Scientist: The target is a MarR family winged helix-turn-helix transcriptional regulator from Actinomycetes, possibly just one domain of it. The binder is a 94-residue minibinder.

Target sequence: MTAMTPARTEPDLSFLLDHTSHVLRTQMSAALAEIGLTARMHCVLVHALEGERTQIQLAEIGDMDKTTMVVTVDALEKAGLAERRPSSTDRRARIIAVTDEGARRS

Starting binder: SKLRKYSRLLDLLKDLKKEASKGISDEEVENLAKVVKALLDYFEAMEKAHDEEAEERFKEIRENLKENLEAFIEKSDNDELKEIVKDIKFIIFN

Folding the sequences together gives this model.
């Protein structure tokens, strides 16, 4: 039984972009695991350091639903890497503040 | 840091996909695909064993990536794509 040979196949750009991103995320996740972080935790740390951001804003940046974001921030607080704090400009808004240790690990 | 380089490269790939989805010529699609394929080969080779043969192949793949990045930057008429590819080159080679 002979295998079917495609007439002509070229990897399309969308596939290459998606696959390359997957390879990078896998390599990054392995590096993060060595220091006890998930990719989601790291994403939150990096973007929270860029400026005052709420949980909702960070969830949007990281493409996380609300439940996943709560779990991620809880893990960061437990690890001493981030805290929920009131916004300096609107005390009713809550931001994610990165601790000194969180900054060092990001 | 190494982790921030990975994070930045992921953002740049997302930007490439976004810019390409706005509609680019078939020639630009083909040229960008060559760049991304070279980039894929580079990251896959980076994980390989550290024997002498694998190291020599990595050097060849790394040089091929540099050539593809430079060729795209020189030839493309799309300023947005060029800026993204320039940033990728800077992160990997500087």
């Amino acid at each position: 039984m002979t295998a079917m040979t495609p007439a002509r196949t070229e990897p399309d750009l969308s596939f290459l972009l998606d696959h390359t991103s997957h390879v990078l995320r896998t390599q990054m996740s392995a590096a993060l695991a060595e220091i006890g972080l998930t990719a989601r935790m790291h994403c939150v740390l990096v973007h929270a350091l860029e400026g005052e951001r709420t949980q909702i804003q960070l969830a949007e940046i990281g493409d996380m639903d609300k439940t996943t974001m709560v779990v991620t921030v809880d893990a960061l607080e437990k690890a001493g890497l981030a805290e929920r704090r009131p916004s300096s400009t609107d005390r009713r808004a809550r931001i994610i503040a990165v601790t000194d240790e969180g900054a060092r690990r990001s | 840091s190494k982790l921030r380089k990975y994070s930045r490269l992921l953002d740049l790939l997302k930007d490439l996909k976004k810019e390409a989805s706005k509609g680019i010529s078939d020639e630009e699609v083909e040229n960008l695909a060559k760049v991304v394929k070279a980039l894929l080969d580079y990251f896959e080779a980076m994980e390989k064993a550290h024997d002498e043969e694998a190291e020599e192949r990595f050097k060849e793949i790394r040089e091929n990536l540099k050539e593809n990045l430079e060729a795209f930057i020189e030839k493309s008429d799309n300023d947005e794509l060029k800026e993204i590819v320039k940033d990728i080159k800077f992160i990997i080679f500087n």

What is the site like?

Colleague: It is mostly helical. The binder's first two helices lie against a largely nonpolar stretch of the target, including Leu13, Leu16, Leu17, Leu24 and Met28, with polar contacts to its Asp18, Gln27 and Ser106. All structures and binding effects here are computed, not measured.

Scientist: Suppose someone swaps in R4H and L9E. Is that an upgrade for binding?

Colleague: No, the prediction is more of a wash. In the binder's first helix, His4 loses arginine's hydrogen bond to target Ser106, and Glu9 only grazes target Leu24, where leucine packs. Neither original contact appears essential. The starting design remains the reference, our best so far.

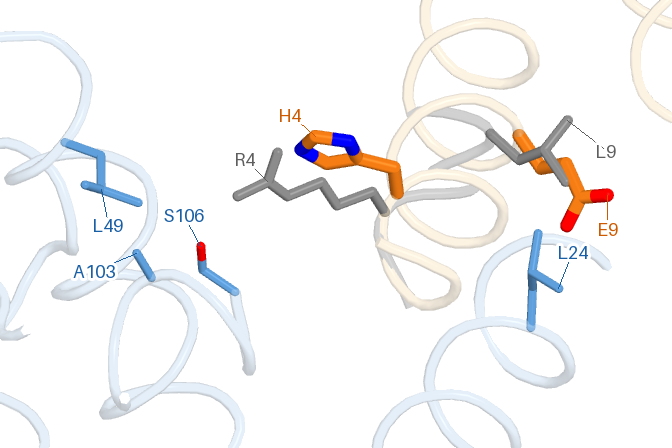
R4H and L9E near target Leu24 and Ser106, with old side chains gray, new ones orange and target residues blue. These views use one predicted model apiece and draw its polar contacts as dashes; the text counts only contacts that most of the models share.

Scientist: Do L10A and A33Y leave affinity intact?

Colleague: Yes, predicted affinity is intact. Alanine at binder position 10 gives up packing against target Ser21, Leu24 and Arg25, while the bulky Tyr33 on the second helix settles against target Arg8, Asp12, Leu13 and Leu16. Gain may offset loss, and neither edit is kept.

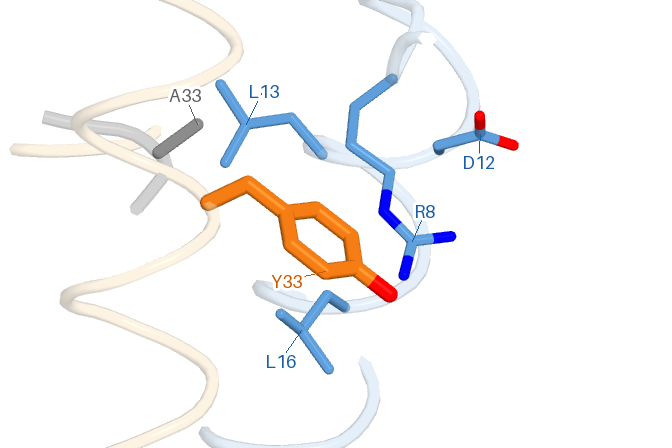
A33Y with target Arg8, Asp12, Leu13 and Leu16.

Scientist: Are S7H and D11E harmful or helpful to the complex?

Colleague: Helpful, by prediction, and this variant becomes the reference. The binder's original Ser7 and Asp11 hardly reach the target. His7 now packs against target Cys43, and both His7 and Glu11 hydrogen-bond to target His47. Longer polar side chains plausibly bridge the gap, though the credit belongs to the pair.

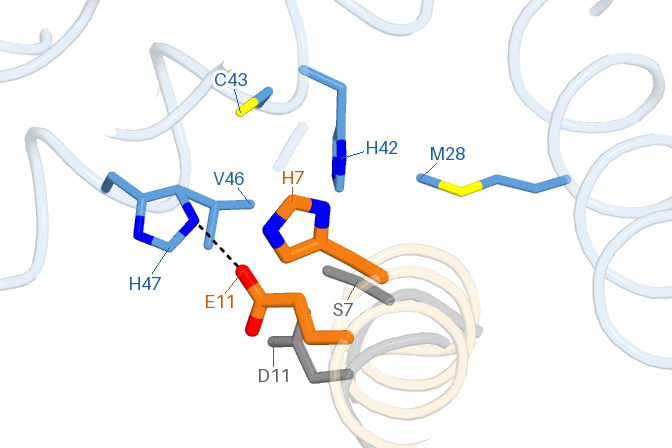
S7H and D11E with target Met28, His42, Cys43, Val46 and His47.

Scientist: How does K59L alter the interaction?

Colleague: It leaves the modelled interaction essentially unaltered and is not kept. Position 59 lies on the binder's third helix, where neither lysine nor leucine makes steady contact with the target.

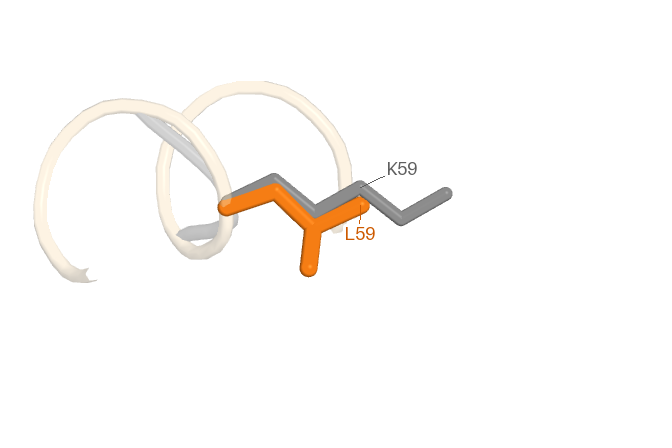
K59L, with the old binder laid onto the new pose and no target residue close enough to draw.

Scientist: Would F43M be an upgrade?

Colleague: No, computed binding is about level, so phenylalanine stays. Methionine on the binder's second helix preserves the packing on target Leu24 and the backbone hydrogen bond with target Gln27, and also packs on Gln27. A flexible nonpolar chain seems able to replace the ring.

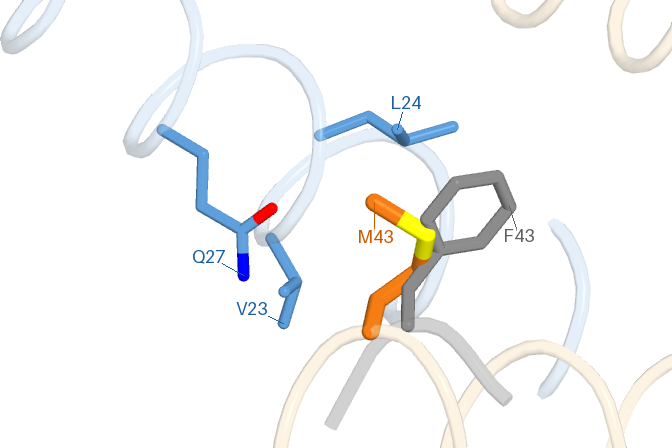
F43M with target Val23, Leu24 and Gln27.

Scientist: Does affinity hold with K17R and V29M?

Colleague: Yes, it is expected to hold. Binder Arg17 retains lysine's packing on target Leu17 and salt bridge with target Asp18, adding a hydrogen bond to target Ser14. Binder Met29 rests on target Leu13, as valine does. Both edits conserve the chemistry, and the reference stands.

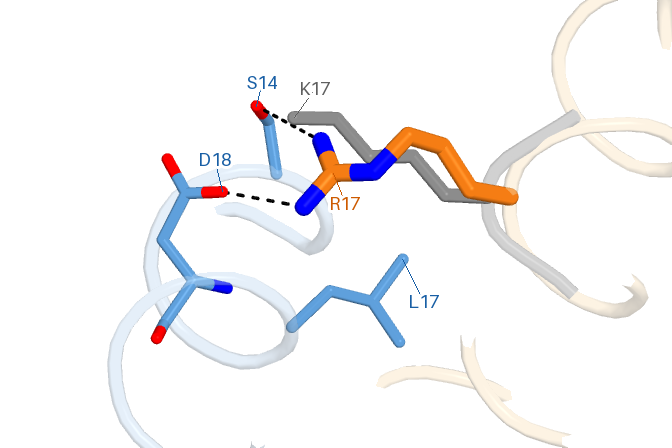
K17R with target Ser14, Leu17 and Asp18.

Scientist: Does A20R hurt or help?

Colleague: Neither; the prediction is roughly neutral, and alanine stays. The longer side chain at binder position 20 packs on target Leu13, which alanine only brushes. Elsewhere, binder His7 loses target Cys43 and binder Glu11 loses its bond to target His47, perhaps cancelling the gain.

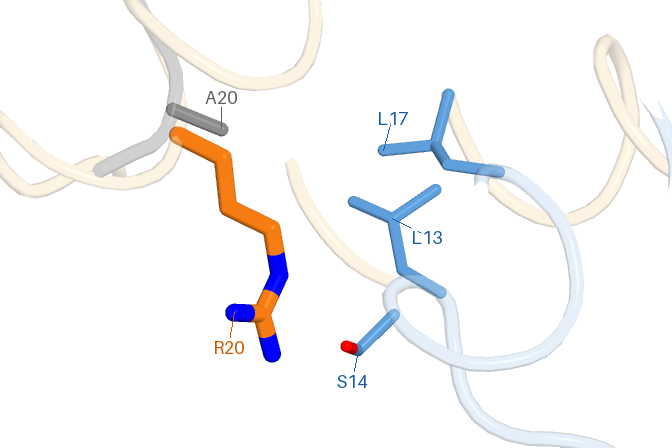
A20R with target Leu13, Ser14 and Leu17.

Scientist: What do L9E and E44Q do to the interaction?

Colleague: The computed interaction is much the same, so neither is adopted. In this reference, binder Leu9 only skims target Leu24, as does glutamate. On the binder's second helix, uncharged Gln44 packs against target Val23 more than glutamate does, without evident benefit.

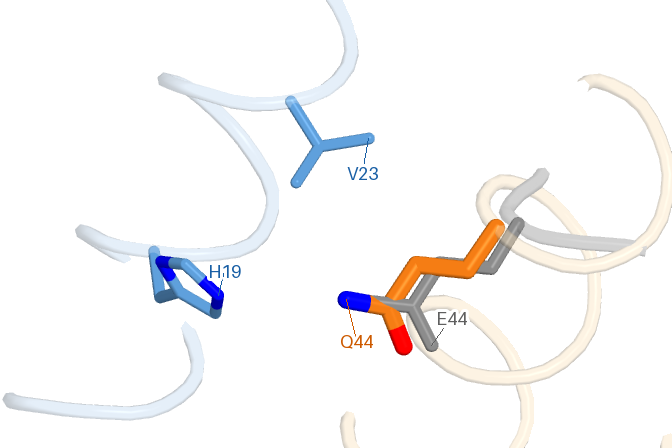
E44Q with target His19 and Val23.

Scientist: Suppose we swap in L10V. Is that an upgrade?

Colleague: No, it is a predicted tie, and leucine stays. The shorter valine loses target Ser21 but still packs on target Leu24 and Arg25, which may be enough nonpolar cover at this binder position.

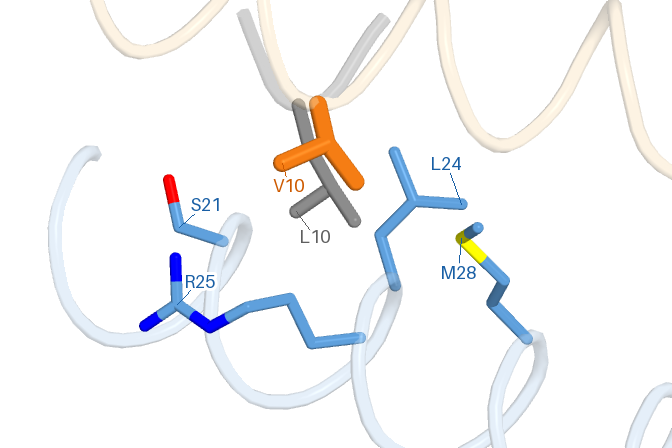
L10V with target Ser21, Leu24, Arg25 and Met28.

Scientist: Do L13S and L16R leave affinity intact?

Colleague: No, predicted affinity drops sharply, and both are rejected. In the reference, binder Leu13 packs on target Thr20 and Ser21, and binder Leu16 on target Leu17. The variant has no reliable docked arrangement, so its contacts cannot be read. A small polar residue and a charged one probably disrupt this nonpolar surface, or the binder's own fold, but their effects cannot be separated.

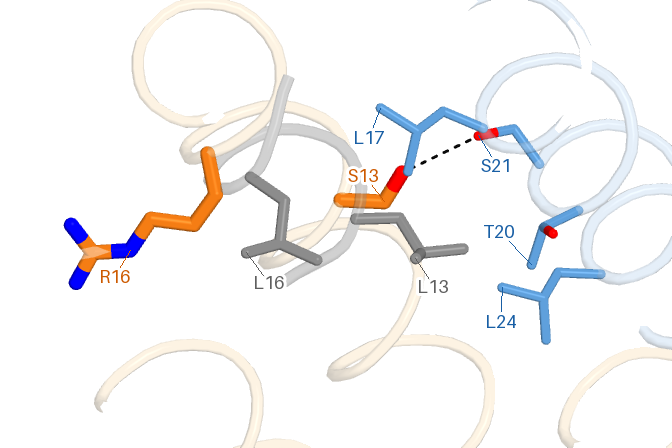
L13S and L16R with target Leu17, Thr20, Ser21 and Leu24.

Scientist: Are R8H and E47T harmful or helpful?

Colleague: Roughly neutral in the model, and neither is kept. Binder Arg8 has no steady target contact, and histidine only just reaches target Val46 and Glu50. Binder Thr47 packs on target Gln27 as glutamate does, so the interface changes little.

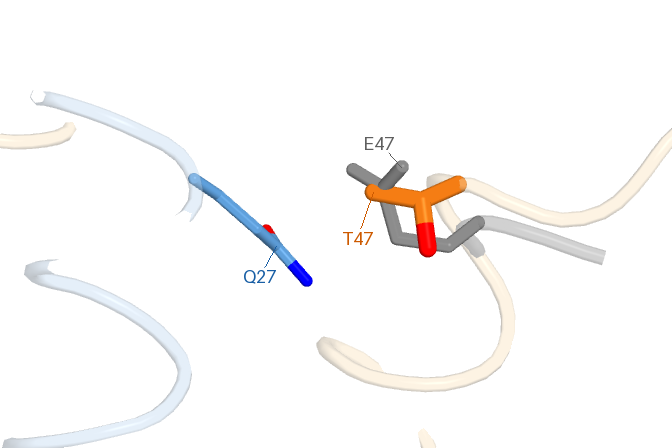
E47T with target Gln27.

Scientist: State how L9M alters the interaction.

Colleague: Predicted binding is effectively unchanged, and leucine stays. Binder Met9 packs more closely on target Leu24, while binder Glu11 loses its bond to target His47. With glutamate also tolerated, position 9 looks permissive.

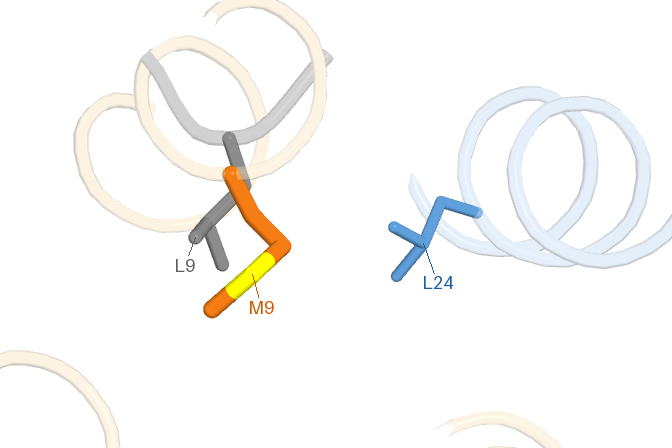
L9M with target Leu24.

Scientist: Would K17N be an upgrade?

Colleague: No, another wash by prediction, so lysine remains. The short, neutral asparagine still packs on target Leu17 but forfeits the salt bridge with target Asp18. That charge pair apparently contributes little, perhaps because water competes for both partners.

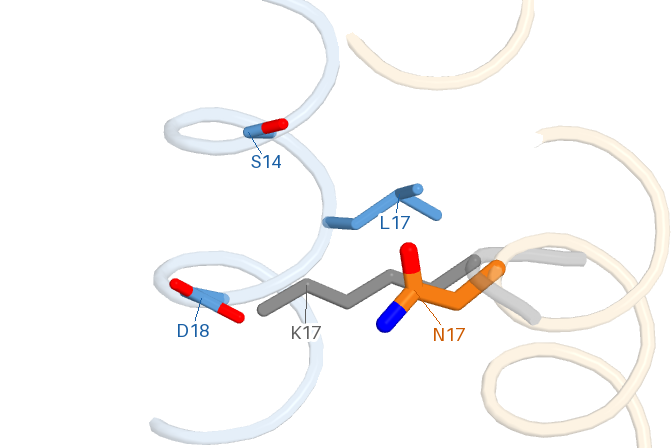
K17N with target Ser14, Leu17 and Asp18.

Scientist: Does Y6D leave affinity intact?

Colleague: Predicted affinity actually increases, making this the new reference. Binder Tyr6 packs on target Leu24, Gln27 and Met28 and hydrogen-bonds to Gln27; aspartate keeps only Leu24 and Met28. Binder Phe43 gains packing on target Thr20, while binder Leu3 and Lys37 lose some. These contacts do not explain the improvement. An acidic residue near a helix's amino end can stabilize it, but that is conjecture here.

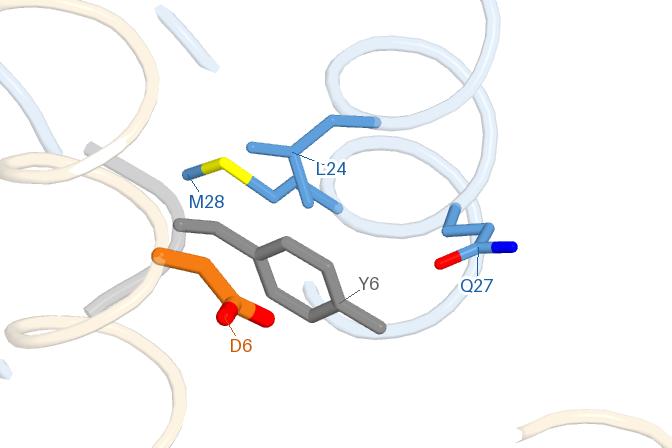
Y6D with target Leu24, Gln27 and Met28.

Scientist: Is E44L harmful or helpful?

Colleague: Neither, according to the prediction, and it is not adopted. Binder Glu44 lightly touches target His19, Val23 and Gln27, whereas leucine packs on Val23. As with glutamine, closer contact there brings no clear reward.

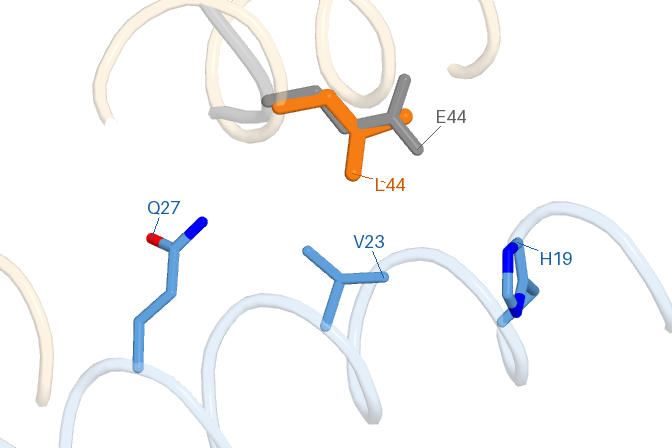
E44L with target His19, Val23 and Gln27.

Scientist: How does R8Y alter the interaction?

Colleague: The predicted interaction is enhanced, and this variant becomes the reference. Where arginine has no steady partner, binder Tyr8 packs on target Val46 and Glu50 and hydrogen-bonds to Glu50. Binder Arg4 and His7 also gain packing on target Val46 and His47, respectively. A large ring with a hydroxyl seems to suit this mixed nonpolar and acidic patch, which the smaller histidine only grazes.

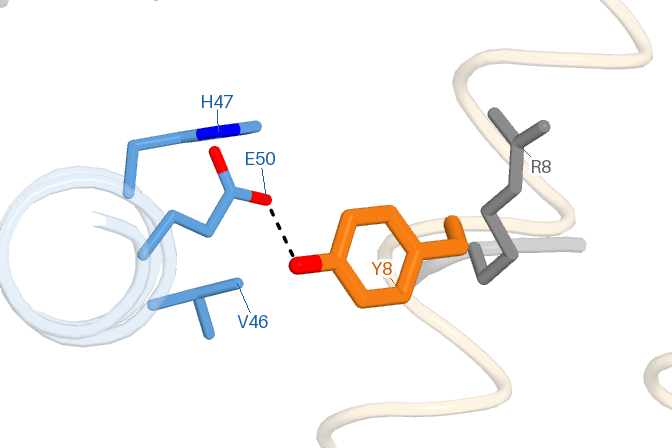
R8Y with target Val46, His47 and Glu50.

Scientist: Which design is best overall?

Colleague: That last variant, carrying Y6D, S7H, R8Y and D11E. It is predicted to bind far better than the start, with a confidently modelled interface.

Final binder: SKLRKDHYLLELLKDLKKEASKGISDEEVENLAKVVKALLDYFEAMEKAHDEEAEERFKEIRENLKENLEAFIEKSDNDELKEIVKDIKFIIFN

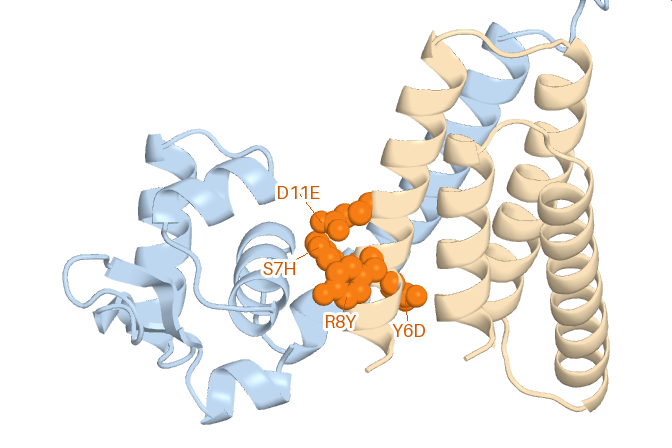
The final complex, with the target pale blue, the binder pale orange and the side chains changed by Y6D, S7H, R8Y and D11E as orange spheres.

Scientist: So what does this target want from a binder?

Colleague: The predictions favor a nonpolar face along the target's stretch from Leu13 to Met28, supplied by binder Leu10, Leu13, Leu16, Val29, Leu32, Val36, Leu40 and Phe43. Valine at 10 and methionine at 43 are tolerated, while positions 32, 36 and 40 are untested.

They also favor side chains on the binder's first helix that reach the target's Cys43 to Glu50 patch and hydrogen-bond there: His7 and Glu11 together for target His47, and Tyr8 for target Glu50. Aspartate is preferred to tyrosine at binder position 6, for unclear reasons.

Extra contacts at binder positions 9, 17, 20 and 44 bring no clear predicted gain. The main thing to avoid is replacing the binder's Leu13 and Leu16 together with polar or charged residues.